Student: The target is heat shock protein HslJ: MKKLSFALSGMAVTLLMAACSNSMNTTGGNHKLEGTSWKLTSLSSITGDLPKTPKEVTLQLDTGRVYGSGGCNRYFGSYSLNGSSLKFNGVASTKMFCQGAMEVEDGLMQSINNTDGYFIQGKWLSLLKGADTLAKFEASRTIPK

The starting design is a 77-residue minibinder: SREELRRELLKRYPDLYEEFRKLGGTREQFLEQVLERYDFGRKIAEFDGDMTEDEVYALVEAKMRVLIEQGRKELAQ

Computed backbone of the complex, before any changes:
Amino acid sequence: MKKLSFALSGMAVTLLMAACSNSMNTTGGNHKLEGTSWKLTSLSSITGDLPKTPKEVTLQLDTGRVYGSGGCNRYFGSYSLNGSSLKFNGVASTKMFCQGAMEVEDGLMQSINNTDGYFIQGKWLSLLKGADTLAKFEASRTIPK
Amino acid sequence: SREELRRELLKRYPDLYEEFRKLGGTREQFLEQVLERYDFGRKIAEFDGDMTEDEVYALVEAKMRVLIEQGRKELAQ
Repeated sequence: MKKLSFALSGMAVTLLMAACSNSMNTTGGNHKLEGTSWKLTSLSSITGDLPKTPKEVTLQLDTGRVYGSGGCNRYFGSYSLNGSSLKFNGVASTKMFCQGAMEVEDGLMQSINNTDGYFIQGKWLSLLKGADTLAKFEASRTIPK
Repeated sequence: SREELRRELLKRYPDLYEEFRKLGGTREQFLEQVLERYDFGRKIAEFDGDMTEDEVYALVEAKMRVLIEQGRKELAQ
């Protein structure tokens, strides 16, 4: 019977092709996908304004890891990034029930699970599936190193 | 200390450890996977100042269950 091997670096598999030819000054330009804390502003699964949640709904990508708050629960996982292609992997969250937050959390997780790309214009981030926008965010702050 | 943390984490997740062992994992492998996730959970908690220690432990459990489920799928194929 084959034994399952738990690779020591299973989470670090996604060393990206960070083709980092940066040196571009982006003052007044687009915020960076990685190293920015993003605040959720809309979900395709929710018509109109987002319901209020106990905690701010956020998304952060840093060094191959994605994490944030879904409004009540915390989540983290991994991502693969190649140009404008973006895929999240192995995202898990805590499972507390919070009255009024579950619709936002479910919508965010659904968006993350279906993402195949992204688009940034200024301070605005869109998570995409093909041409469809799944979720939109506003840049909030820079992630400390 | 790091040694005290390893002992505490092993005690905290007895059901997860049992599931991991049934998949052929060793104690040391389990601790390495848990510690990696715990260390990142602490990094999240430092960024998000209102995240509690219990939330860190719960997030680690959720992530370990993803790993174990992936392992079950591989063995079932």

How does it sit on the target?

Tutor: Every structure and outcome here is a computer prediction of binding, with nothing measured. The binder lays its third and fourth helices across the target's strands. Binder Phe40, Ile44 and Leu59 cover an aromatic patch that includes target Tyr67 and Phe76, while binder Phe47 reaches toward target Ile143 and Pro144. Acidic binder residues pair with target Lys55, Arg65 and Arg74, and binder Phe20, Leu23 and Leu67 gather around target Phe6. This design is our first reference, the one that is mutated and used for comparison until another outranks it.

Student: What happens on changing binder glutamate 74 to valine?

Tutor: The design ranks about level, so the reference stands. Glu74, in the fourth helix, rests against target Leu4, whereas valine finds no lasting partner. That contact seems to contribute little.

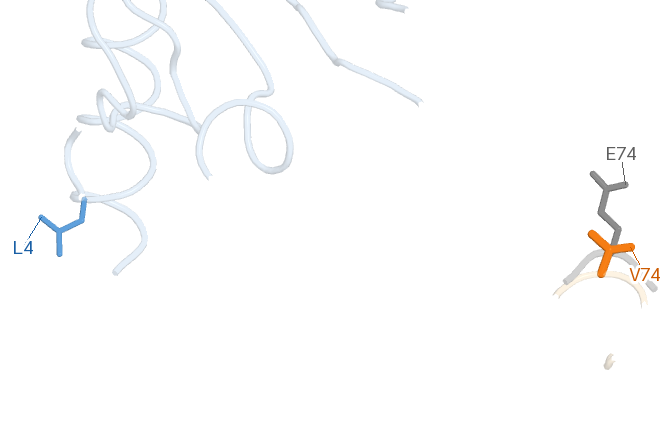
Glutamate 74 to valine near target Leu4, with the old side chain gray, the new one orange and the target blue. In every panel, a dashed line is a polar contact in that particular model; the text goes by what most predictions agree on, which may be fewer bonds.

Student: And methionine 51 to glutamate?

Tutor: It ranks far lower. Met51, in the loop between the third and fourth helices, lies against target Arg74, and the mutant cannot be placed reliably. An acid might look suited to arginine, but this loop already carries Asp48 and Asp50. The mutation may crowd negative charges while removing useful nonpolar packing.

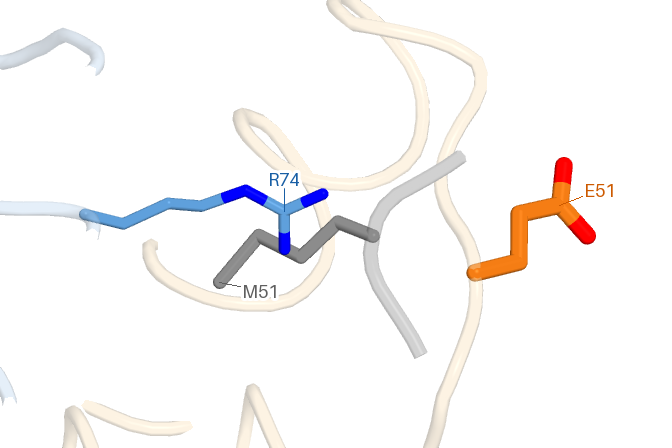
Methionine 51 to glutamate, beside target Arg74.

Student: How does glutamate 36 to tyrosine fare?

Tutor: The modelled interface deteriorates. Glu36, in the third helix, forms a salt bridge with target Arg65 and touches target Met11. Tyrosine leans on Arg65 and hydrogen-bonds to it, but gives up Met11 and the charge pairing. A neutral ring is probably a poorer partner for this arginine.

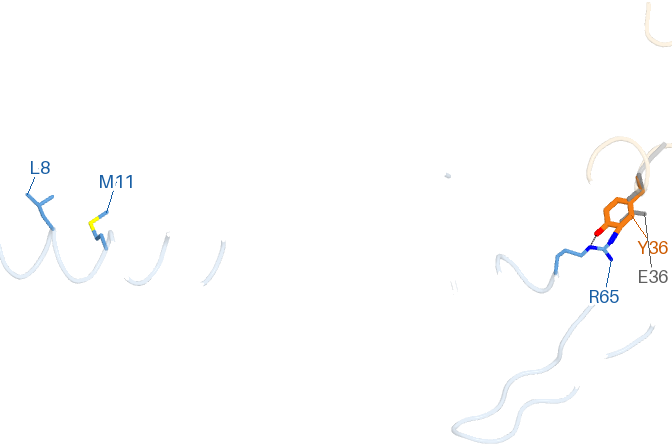
Glutamate 36 to tyrosine, with target Leu8, Met11 and Arg65.

Student: What about leucine 23 to valine together with lysine 63 to phenylalanine?

Tutor: The pair is predicted to be tolerated, with no gain, and is not kept. In the second helix, the shorter Val23 lets go of target Phe6. In the fourth, Phe63 retains lysine's contact with target Phe76, but loses target Ala92 and the hydrogen bond to the target's Gly90 backbone. The salt bridge from binder Lys43 to target Asp62 also disappears. The separate effects of the two mutations cannot be told apart.

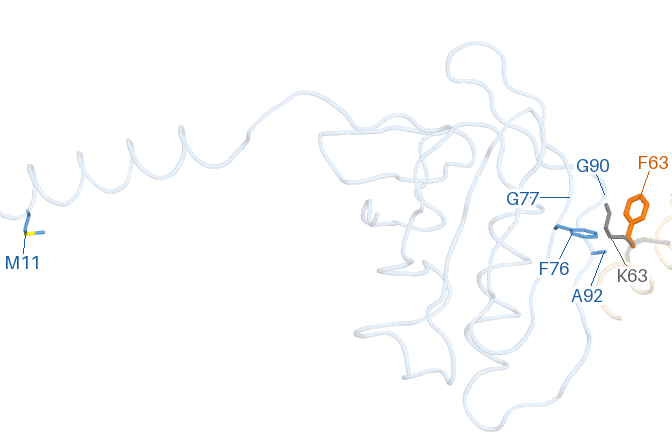
Lysine 63 to phenylalanine, near target Phe76, Gly90 and Ala92.

Student: And lysine 63 to arginine, by itself?

Tutor: This design ranks higher and becomes the reference. Arginine keeps the contacts with target Phe76 and Ala92 and the bond to the Gly90 backbone, and it also reaches target Gly77. Its longer side chain and broad, flat tip plausibly cover this surface more fully.

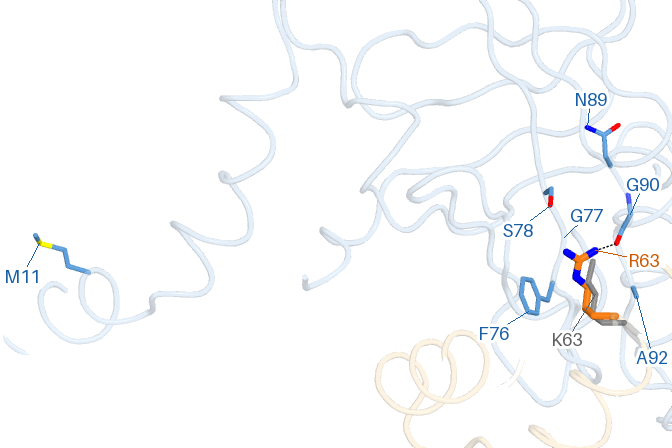
Lysine 63 to arginine, among target Phe76, Gly77, Gly90 and Ala92.

Student: With Arg63 in place, what does isoleucine 44 to valine do?

Tutor: It is predicted to bind much more weakly. Ile44, in the third helix, spans target Tyr67 and Phe76. Valine, one carbon smaller, reaches only Tyr67, and a new salt bridge between binder Glu55 and target Arg74 does not compensate. The likely cost is a less well filled space over the aromatic patch.

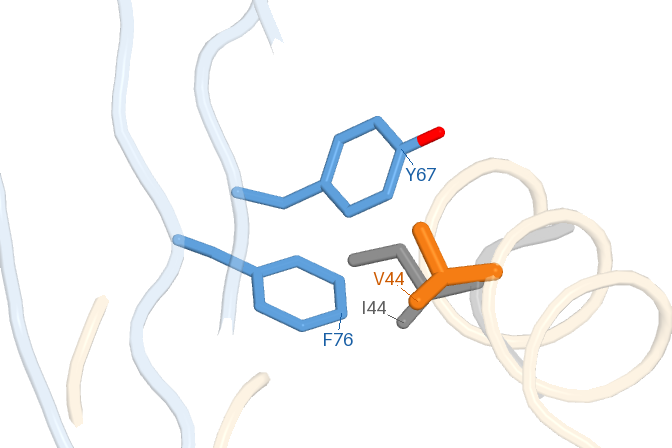
Isoleucine 44 to valine at target Tyr67 and Phe76, with the old binder overlaid on the new pose.

Student: What about phenylalanine 47 to tyrosine?

Tutor: It underperforms in silico. The ring, at the end of the third helix, still meets target Tyr67, Arg141, Ile143 and Pro144. Tyrosine hydrogen-bonds to target Ser37 and Arg141 but loses contact with Gln60, while binder Phe20 and Leu23 gain contacts around target Phe6. Perhaps taking the hydroxyl out of water costs more than its bonds repay.

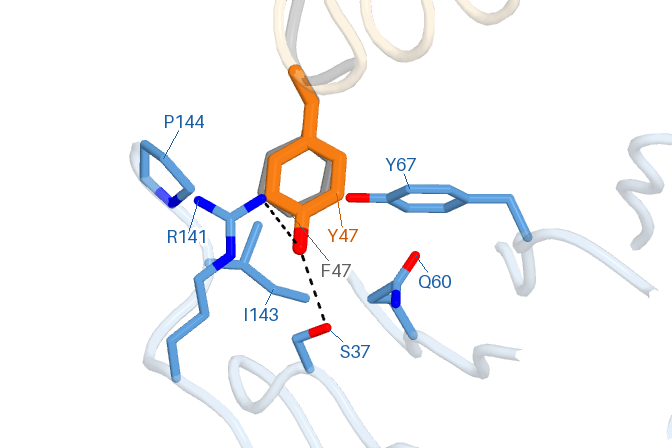
Phenylalanine 47 to tyrosine near target Ser37, Gln60, Tyr67 and Arg141, with the old binder overlaid on the new pose.

Student: And arginine 37 to lysine?

Tutor: The ranking is essentially unchanged, so Arg37 stays. Either side chain lies against target Phe76 from the third helix, suggesting that both long, positive residues serve. Added contacts elsewhere, including a hydrogen bond from binder Arg63 to target Ser78, bring no clear advantage.

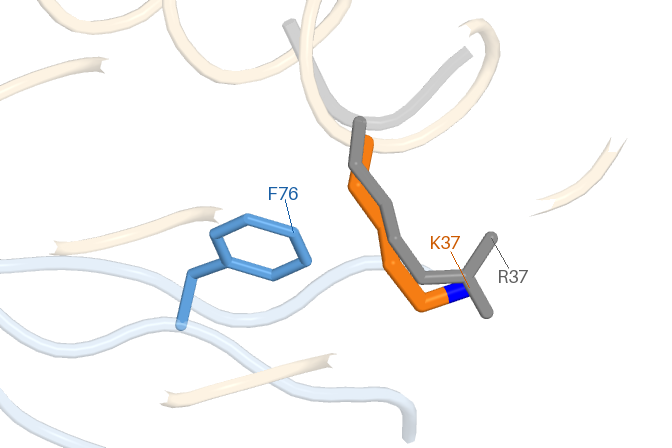
Arginine 37 to lysine, beside target Phe76.

Student: What comes of lysine 43 to threonine?

Tutor: It is predicted to be severely damaging. Lys43, in the third helix, pairs with target Asp62, and the threonine design has no dependable bound arrangement. That salt bridge vanishes without penalty in the earlier double mutant, so its loss is an incomplete explanation. Threonine, which branches close to the backbone, may also unsettle the helix.

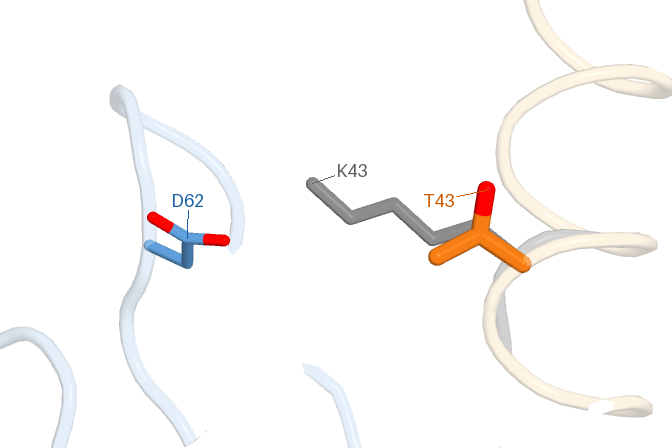
Lysine 43 to threonine near target Asp62, with the variant overlaid on the earlier pose.

Student: How about alanine 58 to glutamine?

Tutor: It performs much like the reference in silico and is left behind. Ala58, in the fourth helix, only grazes target Thr94, while glutamine settles against it. Binder Glu55 also switches from target Lys55 to Arg74, and binder Arg63 bonds to target Ser78. More contact need not mean a higher rank.

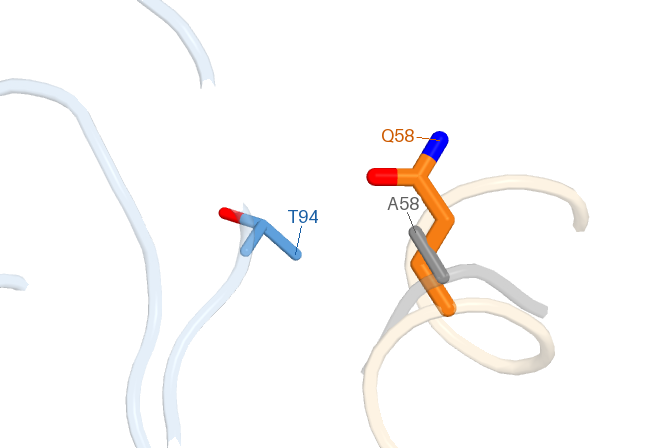
Alanine 58 to glutamine, beside target Thr94.

Student: And leucine 59 to phenylalanine?

Tutor: The modelled interface deteriorates sharply. From the fourth helix, Leu59 nestles among target Arg74, Tyr75, Phe76, Ser93 and Thr94. With phenylalanine, the binder's placement becomes uncertain. Both residues are hydrophobic, so the trouble is probably shape, with a large rigid ring in a hollow that fits leucine.

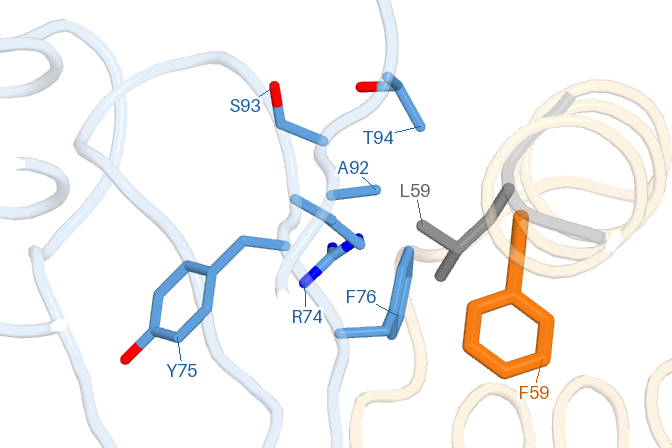
Leucine 59 to phenylalanine, among target Arg74, Tyr75, Phe76 and Thr94.

Student: What does glutamine 33 to methionine do?

Tutor: It outperforms the reference in silico and replaces it, carrying Met33 forward with Arg63. Neither residue at this third-helix position touches the target consistently, so direct contacts do not explain the gain. Elsewhere, binder Glu55 trades target Lys55 for Arg74, binder Val66 gains target Ala92, binder Leu59 loses target Ser93, and binder Arg37 sits near the similarly charged target Arg65.

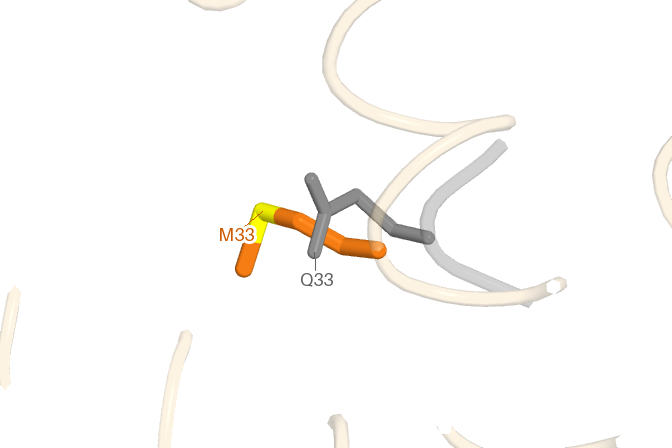
Glutamine 33 to methionine, with no target residue near enough to draw.

Student: What about arginine 37 to valine with arginine 63 to leucine?

Tutor: That design ranks far below the reference. Both arginines lie against target Phe76, and Arg63 also bonds to the target's Gly90 backbone. Without them, no convincing complex emerges. The shorter nonpolar side chains may lack the reach or hydrogen bonding needed, though neither mutation can be blamed alone.

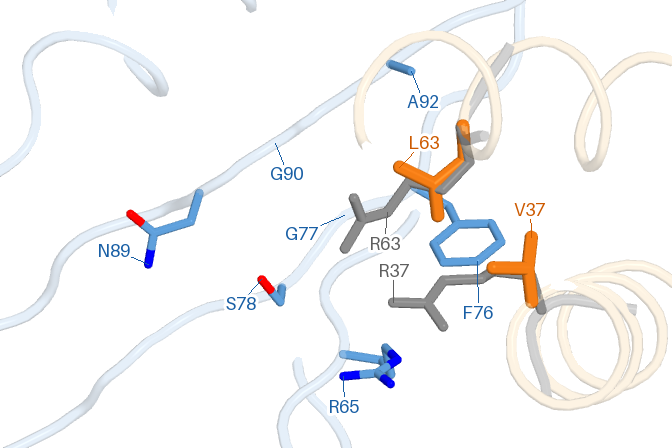
Arginine 37 to valine and arginine 63 to leucine near target Arg65, Phe76 and Gly90, overlaid on the earlier pose.

Student: And arginine 37 to tryptophan with leucine 59 to proline?

Tutor: Binding is predicted to be far weaker. Both original residues touch target Phe76, with Leu59 also filling the neighbouring hollow, and the mutant has no trustworthy position on the target. Proline tends to break helices, making it a natural suspect, but the bulky tryptophan could contribute too.

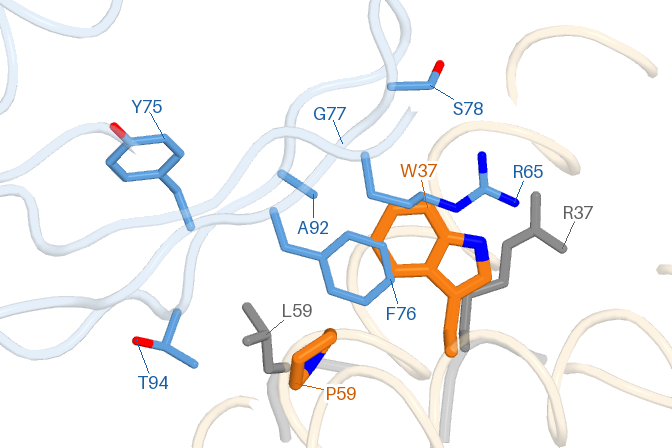
Arginine 37 to tryptophan and leucine 59 to proline near target Arg65, Tyr75, Phe76 and Thr94, overlaid on the earlier pose.

Student: How does phenylalanine 40 to aspartate fare?

Tutor: It underperforms badly in silico. Phe40, in the third helix, lies across target Arg65, Tyr67 and Phe76, while aspartate leaves the binding mode unresolved. Even with an arginine nearby, a small acid presumably cannot replace a broad nonpolar face against these rings.

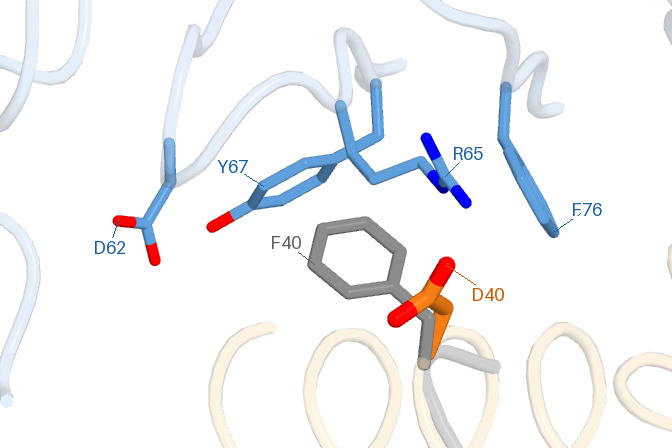
Phenylalanine 40 to aspartate near target Asp62, Arg65, Tyr67 and Phe76, overlaid on the earlier pose.

Student: What about arginine 63 to asparagine with valine 66 to leucine?

Tutor: The pair is predicted to be advantageous, and both enter the reference. Asn63 gives up arginine's contact with target Gly77, but stays against target Phe76 and hydrogen-bonds to its backbone as well as that of Gly90. One helical turn along, Leu66 adds target Val91 to valine's contacts with Gly90 and Ala92. A compact polar residue and a longer hydrophobic one may fit well together, though this design cannot divide the credit.

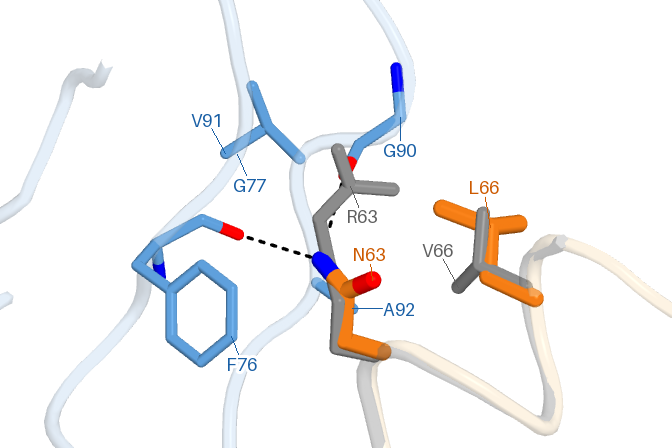
Arginine 63 to asparagine and valine 66 to leucine near target Phe76, Gly90, Val91 and Ala92, with the old binder overlaid on the new pose.

Student: And asparagine 63 to arginine, keeping Leu66?

Tutor: It ranks much lower, so Asn63 stays. Arginine bonds to target Ser78 and the Gly90 backbone, but loses the bond to the Phe76 backbone and brings its positive charge close to target Arg65. Asparagine therefore matters when Leu66 is present. Since arginine outranks lysine in the earlier setting, its value probably depends on its neighbours, and the larger leucine may restrict where it can lie.

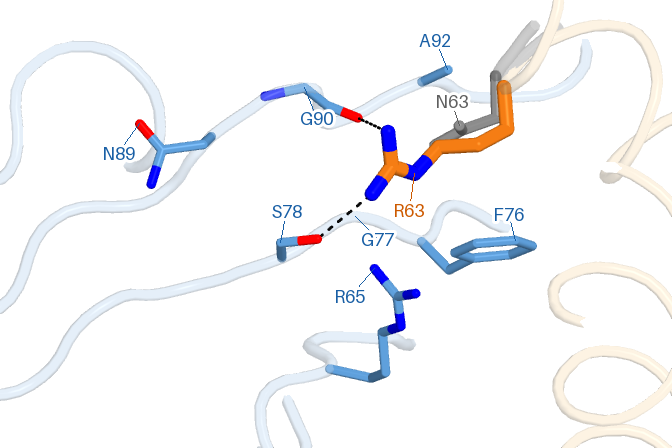
Asparagine 63 to arginine, with target Arg65, Phe76, Ser78 and Gly90.

Student: What does glycine 41 to leucine do?

Tutor: The rank hardly moves, and the reference holds. Gly41, in the third helix, has no regular target partner, whereas leucine reaches target Phe76, and binder Glu55 regains target Lys55. However, binder Ile44 loses target Phe76, and binder Phe47 loses target Gln60 and Tyr67. Leucine seems to redistribute the packing, perhaps standing in for Ile44 on that ring.

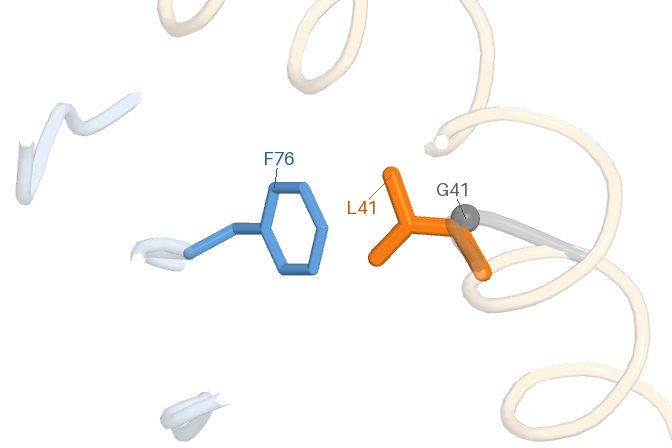
Glycine 41 to leucine, beside target Phe76.

Student: Which design comes out best overall?

Tutor: The one combining glutamine 33 to methionine, lysine 63 to asparagine and valine 66 to leucine: SREELRRELLKRYPDLYEEFRKLGGTREQFLEMVLERYDFGRKIAEFDGDMTEDEVYALVEANMRLLIEQGRKELAQ

It ranks far higher than the start, and its interface is predicted with confidence. In this complex binder Met33 does touch target Phe6, a possible clue to its benefit.

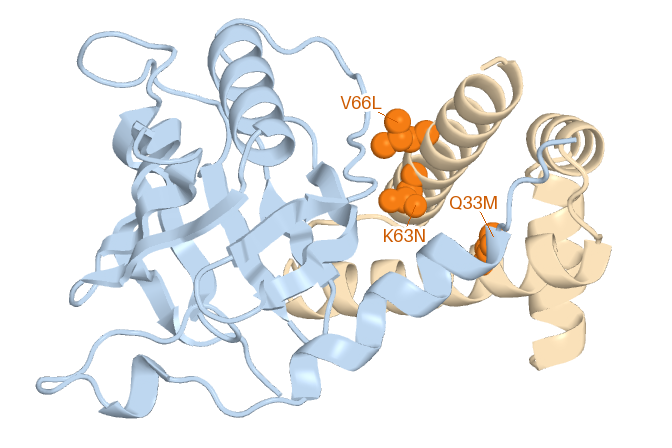
The whole final complex, with the target pale blue, the binder pale orange and side chains that differ from the start as orange spheres.

Student: So what does this target want from a binder?

Tutor: The predictions favor closely fitted hydrophobic side chains around target Tyr67 and Phe76: phenylalanine at binder positions 40 and 47, isoleucine at 44 and leucine at 59. Beside these, they favor binder Asn63 bonding to the target backbone in company with Leu66, and methionine at 33. At the rim, they favor binder Glu36 facing target Arg65, Met51 amid the acids facing target Arg74, and keeping binder Lys43. Binder position 37 accepts arginine or lysine, and 41, 58 and 74 show some latitude.

They argue against shrinking, enlarging or adding polarity to the central hydrophobic residues, putting another acid at 51, pairing Arg63 with Leu66, and probably placing poor helix formers in the contacting helices.